# Editing a minibinder against an archaeal rubrerythrin domain

Target, an archaeal rubrerythrin diiron-binding domain-containing protein: MVEIRTSDELLTFLQKALEIEASFESMSQWESYINIKKDEFRDVVSELISESEKHKAMVEELISKVKVNHQWQMPSIRPREFDFKNKTEFEIMMELSKYEKLAYDIYKNIYDALKKSDLTNLVREGDSGLFFSTLELLINDESDHQSKIARYVGKVERIR

Starting binder, 64 residues: MTRAEKIYEAYKAANAGNPKLVRFIELLYEFFLDYVKDRGGDASDDDLDELRWMFDSAVESYNQ

This is the structural model for those sequences.
């Protein structure tokens, strides 16, 4: 289990969350899905991308509430670049599922670590309740996304 | 030594002159071990690619 002891360590994981959410945004190009005509597939992908834009804003809000004792600048993020050209819908959904699980695990690790931590040194006074409630929303959303992908993949595997 | 451990030690050694980056690499590795724990702790080739991505991202962020 990850231990978070300093605001720099907390910011490290929040930055990683931003990279994952930004990676979903980089998947936004309709061209990567040209060979797949199913409306349900496109709706699932579109929803995941739209939710990722919302989550990015939520993580940015969390970052703004971290207690920083020095001039910290967010390092550049490096979103994952994907090439879904010539990928089947199953292969695309498995890739999306991997990143939803990564996001879930990051938010869950932050949440569990902070429940064990003295937040007075990590989060600005008065913001800890919002910090936990925002993480809970992120965790629940990522769990819902994993379930949505799993249901879609189950349909695809039954056709095979 | 597992394949994940070999990757981790290589990244730490390559960046040993930057203690903040080494600490970031250590934290990301602790997260990675938790990430693969539900699948018995063995990292697939895809999991190792994710580990390298996480470490490369950290290195690039600190080198800007």
């Amino acid at each position: 289990m990850v231990e978070i002891r300093t605001s720099d360590e907390l910011l490290t994981f929040l930055q990683k969350a931003l990279e994952i959410e930004a990676s979903f945004e980089s998947m936004s190009q309709w061209e990567s899905y040209i060979n797949i005509k199913k409306d349900e597939f496109r709706d699932v992908v579109s929803e995941l991308i739209s939710e990722s834009e919302k989550h990015k804003a939520m993580v940015e809000e969390l970052i703004s509430k971290v207690k920083v004792n020095h001039q910290w600048q967010m390092p550049s993020i490096r979103p994952r670049e994907f090439d879904f050209k010539n990928k089947t819908e199953f292969e695309i959904m498995m890739e999306l599922s991997k990143y939803e699980k990564l996001a879930y695990d990051i938010y869950k690790n932050i949440y569990d670590a902070l429940k064990k931590s003295d937040l007075t040194n990590l989060v600005r006074e008065g913001d800890s309740g919002l910090f936990f409630s925002t993480l809970e929303l992120l965790i629940n959303d990522e769990s819902d996304h994993q379930s949505k992908i799993a249901r879609y993949v189950g349909k695809v595997e039954r056709i095979r | 030594m597992t394949r994940a451990e070999k990757i981790y030690e290589a990244y730490k050694a390559a960046n040993a002159g930057n203690p903040k980056l080494v600490r970031f690499i250590e934290l990301l590795y602790e997260f990675f071990l938790d990430y693969v724990k539900d699948r018995g702790g063995d990292a697939s080739d895809d999991d190792l690619d994710e580990l390298r991505w996480m470490f490369d991202s950290a290195v690039e962020s600190y080198n800007q």

The binder's helices 2 and 3 face a largely helical site. The target offers hydrophobic side chains (Phe13, Leu102, Ile106), acidic ones (Asp8, Glu9, Glu19) and basic ones (Arg78, Arg80, Lys98, Lys101).

All structures and outcomes here are computed, not measured. Each variant edits the best binder so far, called the reference, and is compared with it.

## Variant 1

Q: Do F31Y, E50L and E60A make the binder stickier?

A: No, it is predicted to be much less sticky, with no reliable pose. On helix 2, Tyr31 adds a hydroxyl where phenylalanine nestles among target Phe13, Leu102 and Ile106. On helix 3, the glutamate edits remove salt bridges to target Arg78, Arg80 and Lys98. Any of these could contribute.

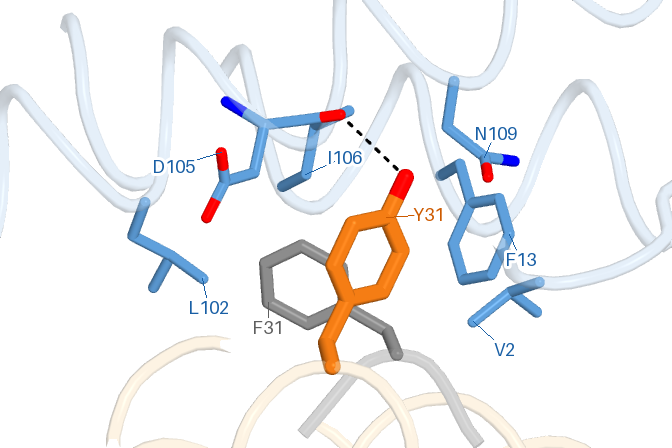
F31Y beside target Phe13, Leu102 and Ile106, with the old side chain gray, the new one orange and target residues blue. Throughout, dashed lines are the polar contacts of just the one model drawn; the discussion ignores those that don't recur across predictions.

## Variant 2

Q: Could K20N and R23H boost affinity?

A: No, they likely reduce it sharply, and the model finds no convincing placement. Both helix 2 positions lose a dependable positive charge, giving up salt bridges to target Asp8 and Glu9.

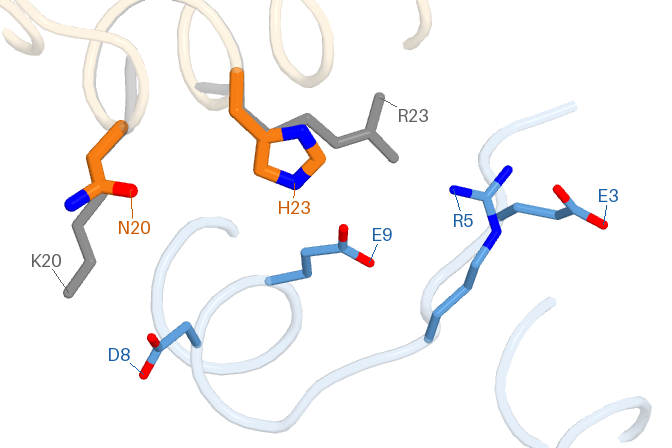
K20N and R23H near target Asp8 and Glu9, with the variant laid onto the earlier pose.

## Variant 3

Q: If the binder carried D34Y and S57E, would binding strengthen?

A: No, it is expected to weaken. Tyr34 trades a hydrogen bond to target Asn109 for packing. Ser57 hydrogen-bonds to target Glu19, whereas Glu57 puts a negative charge beside it, perhaps outweighing a new salt bridge to target Lys16.

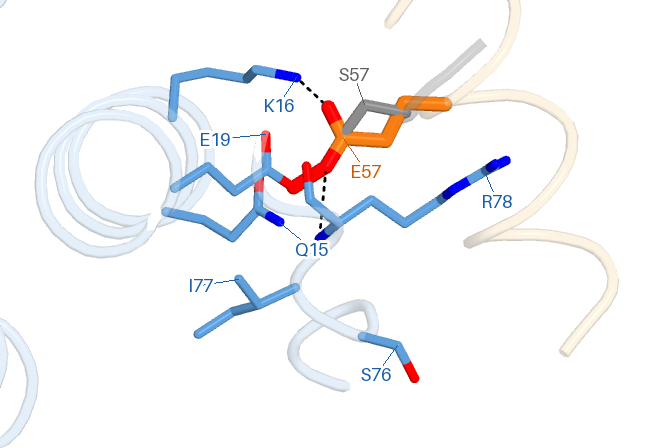
S57E among target Lys16, Glu19 and Arg78.

## Variant 4

Q: Is the E50L, W53I variant a stronger binder?

A: No, it is predicted to be far weaker, and its pose is uncertain. Trp53, on helix 3, spans target Lys16, Glu19, Ile20 and Arg80 and hydrogen-bonds to the target's Arg78 backbone. Isoleucine lacks both that reach and the ring's donor, though losing Glu50's salt bridges may also matter.

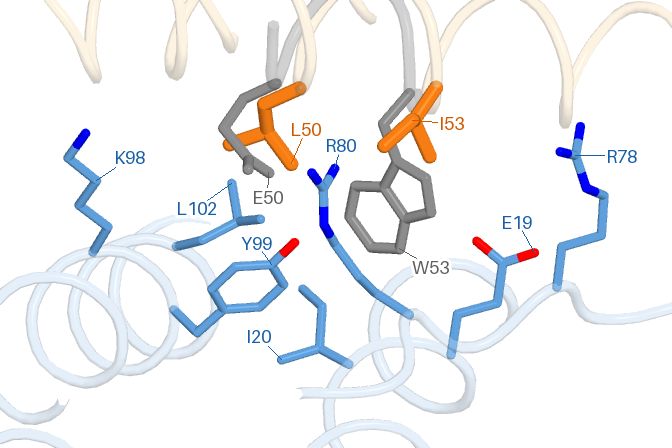
W53I and E50L near target Ile20, Arg80 and Tyr99.

## Variant 5

Q: Do R23W and E30D make a better or a worse binder?

A: A much worse one in the prediction, without a trustworthy pose. Tryptophan cannot replace Arg23's salt bridge to target Glu9. That seems the likelier cause, since Glu30 only grazes the target's N-terminus.

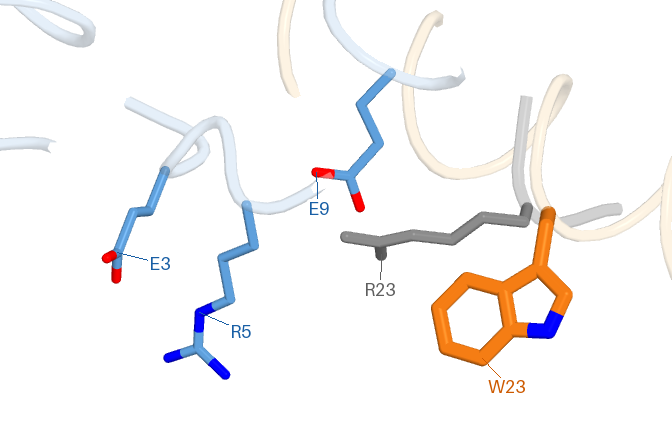
R23W beside target Glu3, Arg5 and Glu9.

## Variant 6

Q: Do Y35F and S61A make the binder stickier?

A: Yes, it is predicted to be stickier and becomes the reference. Each edit removes a hydroxyl. Phe35 stays against target Lys101 and Leu102, exchanging contact with target Asp105 for Lys98. Ala61 loses hydrogen bonds to target Gln15 and Ser76 but still meets Pro75. Nonpolar packing may suit these spots, though neither edit is tested alone.

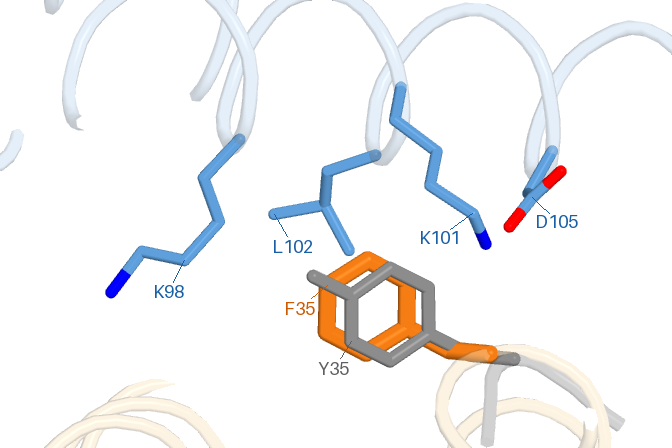
Y35F among target Lys98, Lys101, Leu102 and Asp105.

## Variant 7

Q: Could E50K and S57Y boost affinity?

A: No, they likely reduce it greatly, leaving no dependable pose. Lys50 brings positive charge to where glutamate pairs with target Arg80 and Lys98. Tyr57 may crowd the spot where a small serine bonds to target Glu19.

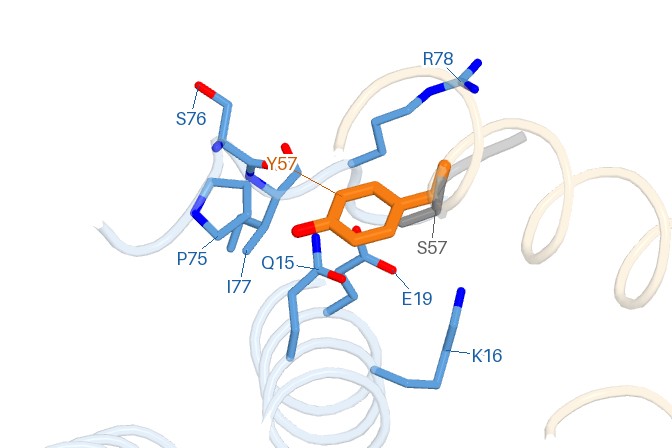
S57Y near target Lys16, Glu19 and Arg78, with the variant laid onto the earlier pose.

## Variant 8

Q: With F24Y and E50G, would binding strengthen?

A: No, it is expected to weaken greatly. On helix 2, Tyr24 keeps the contact with target Glu9 but loses Asp8 and Thr12. Gly50 gives up salt bridges to target Arg80 and Lys98 and a hydrogen bond to Tyr99, and may loosen helix 3.

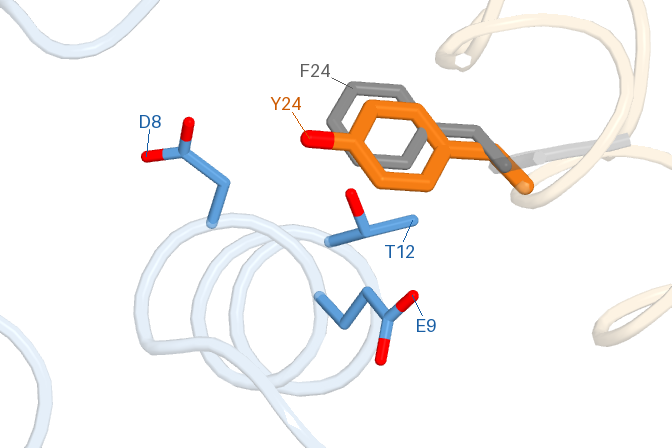
F24Y beside target Asp8, Glu9 and Thr12.

## Variant 9

Q: Is the L27F, E50N variant a stronger binder?

A: No, it is modelled as far weaker and cannot be placed reliably. Phenylalanine may be too bulky where Leu27, on helix 2, fits against target Glu9 and Phe13. Asn50 offers neither glutamate's charge nor its reach.

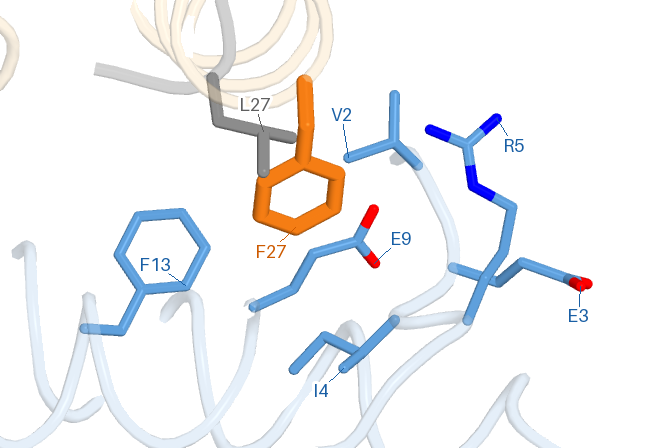
L27F near target Val2, Glu9 and Phe13.

## Variant 10

Q: Do E30V and E50L make a better or a worse binder?

A: A much better one in the prediction, and both edits carry forward. Val30 makes hydrophobic contact with target Val2, which glutamate only brushes. Leu50 replaces polar bonds with packing against target Arg80, Lys98 and Tyr99. Since E50L also appears in variants 1 and 4, its partner edits or the changed reference evidently matter.

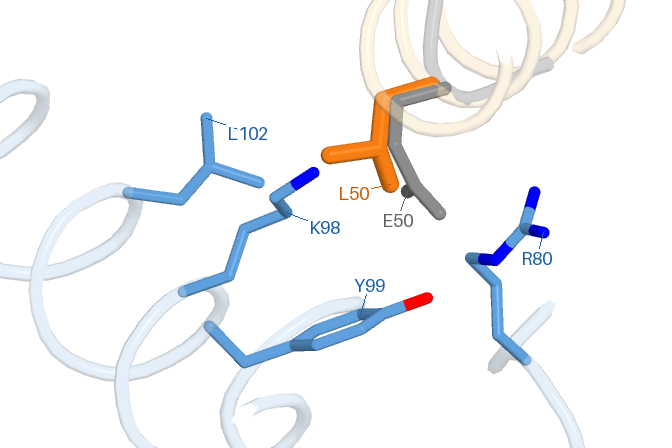
E50L among target Arg80, Lys98, Tyr99 and Leu102.

## Variant 11

Q: Do F24A and L50E make the binder stickier?

A: No, it is predicted to be about equally sticky, so the reference stays. Ala24 loses the ring's contacts with target Asp8 and Glu9, while Glu50 regains its salt bridges and hydrogen bond. Unless the effects cancel, Phe24 is dispensable and position 50 accepts either residue, hinting that Val30 matters in variant 10.

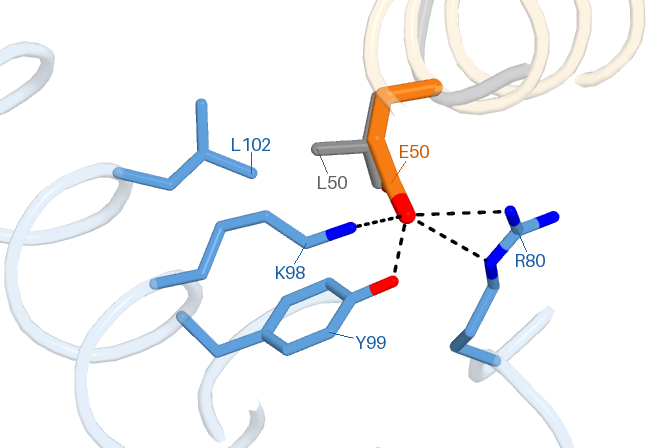
L50E beside target Arg80, Lys98 and Tyr99.

## Variant 12

Q: Could V30E, R39Y and L50E boost affinity?

A: No, they likely reduce it sharply. Glu30 still meets target Val2, but with a charged side chain. Tyr39, on helix 2, replaces a like-charge pairing with packing against target Lys98. Glu50 now bridges target Lys16 and Arg80. Given variant 11, losing Val30 is a plausible but unproven cause.

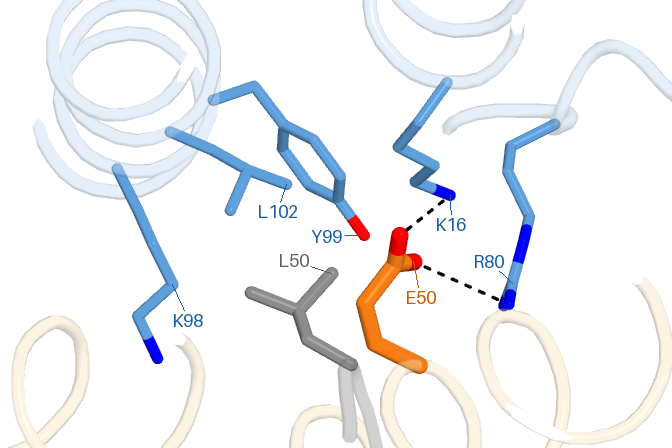
L50E near target Lys16, Arg80 and Leu102.

## Variant 13

Q: With L27R and V30Y, would binding strengthen?

A: No, it is expected to weaken greatly. Arg27 hydrogen-bonds to the backbone of target Val2 and Glu3 but brings charge beside Phe13, while Tyr30 makes no lasting contact. Compact hydrophobic side chains may fit this corner better.

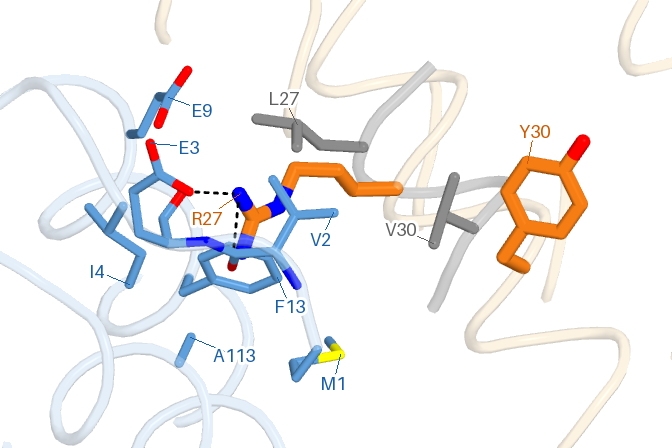
L27R and V30Y near target Val2, Glu3 and Phe13.

## Variant 14

Q: Is the K20E, F24A, R39Y variant a stronger binder?

A: Yes, it is predicted to be stronger and becomes the reference. Tyr39 lies against target Lys98 and Lys101, removing a likely repulsion. Yet Ala24 loses contact, and Glu20 turns a salt bridge with target Asp8 into a like-charge pairing. R39Y also appears in variant 12, so the contacts only partly explain the gain.

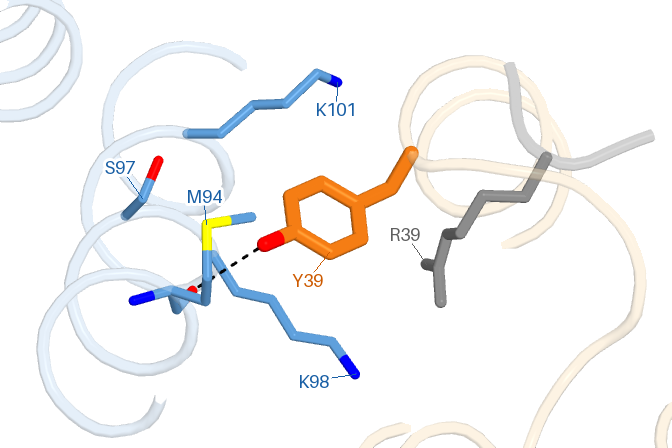
R39Y beside target Lys98 and Lys101, with the old binder laid onto the new pose.

## Variant 15

Q: Do R23E, D49E and L50P make a better or a worse binder?

A: A much worse one in the prediction, with a shifted pose. Glu23 loses arginine's bonds to target Glu9 and the Glu3 backbone. Glu49 gains bonds to target Arg80 and Tyr99, but Pro50 loses contact with target Leu102 and probably distorts helix 3.

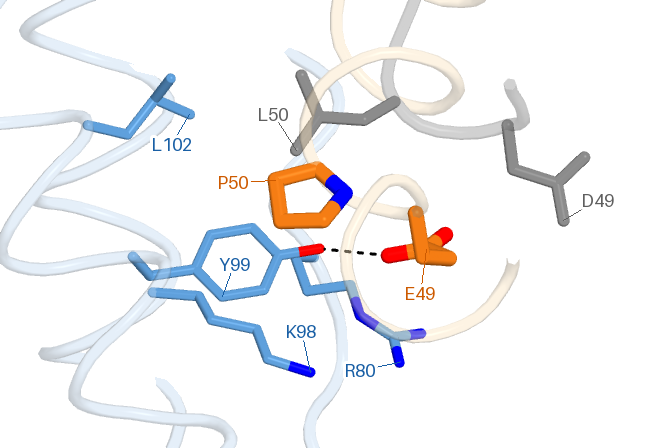
L50P and D49E near target Arg80, Tyr99 and Leu102.

## Variant 16

Q: Do L27F and Y62K make the binder stickier?

A: No, it is predicted to be much less sticky. Phe27 adds contacts with target Val2, Ile4 and Thr12, but may displace neighbors: binder Arg23 loses its bond to the target's Glu3 backbone. On helix 3, Lys62 gives up tyrosine's packing against target Asp8 and Trp72.

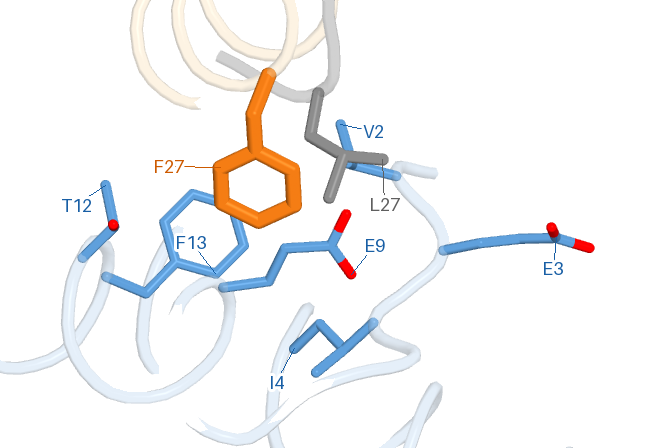
L27F among target Val2, Ile4, Thr12 and Phe13.

## Variant 17

Q: Could V30P, F35Q and D47E boost affinity?

A: No, they likely reduce it greatly. Pro30 may kink helix 2. Gln35 gains a hydrogen bond to the target's Lys98 backbone but loses packing against Lys101 and Leu102. Glu47 preserves aspartate's salt bridge to target Lys98, so seems least responsible.

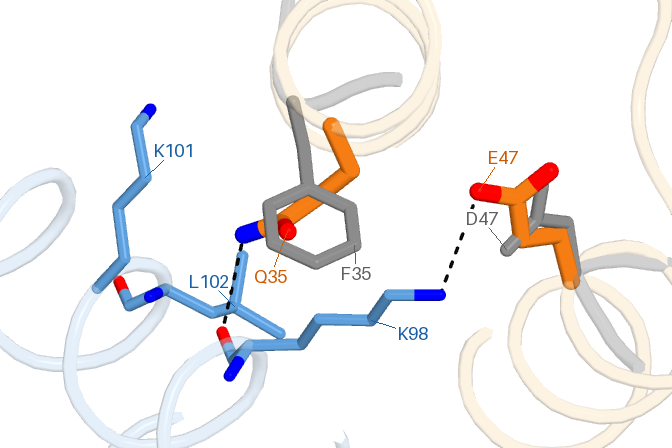
F35Q and D47E near target Lys98, Lys101 and Leu102, with the old binder laid onto the new pose.

## What the target wants

Variant 14 is the best overall, carrying K20E, F24A, E30V, Y35F, R39Y, E50L and S61A. It has a confidently modelled interface and is predicted to bind far better than the starting binder.

Final binder: MTRAEKIYEAYKAANAGNPELVRAIELLYVFFLDFVKDYGGDASDDDLDLLRWMFDSAVEAYNQ

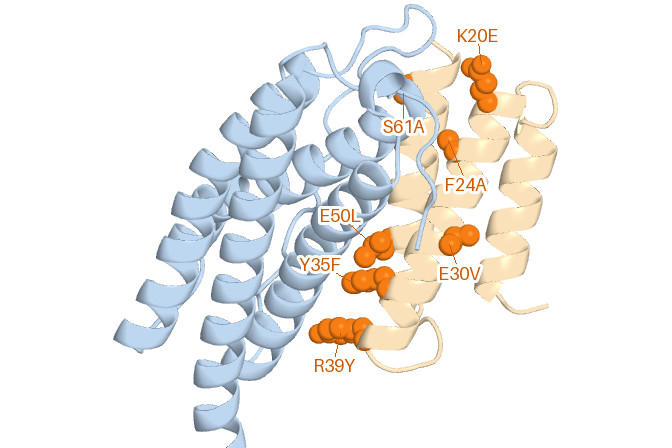
The final complex, with the target pale blue, the binder pale orange and side chains that differ from the start as orange spheres.

Because edits come in groups, preferences at single positions remain inferences. On binder helix 2, the predictions favor hydrophobic Leu27, Leu28, Phe31 and Phe35 across the target's Phe13 and Leu102 patch. They also favor Arg23 facing target Glu9, compact Val30 near the target's N-terminus and, tentatively, Tyr39 against the target's lysines. Position 24 can be small.

On helix 3, they favor broad Trp53, small polar Ser57 beside target Glu19, Ala61 against target Pro75 and aromatic Tyr62 against target Trp72. Acidic Asp47 and Glu60 complement target Lys98 and Arg78, and position 50 takes leucine or glutamate.

The predictions argue against replacing Arg23, enlarging positions 27 or 57, adding polar groups at 31 or 35, placing proline in these helices, and using lysine, glycine or asparagine at 50.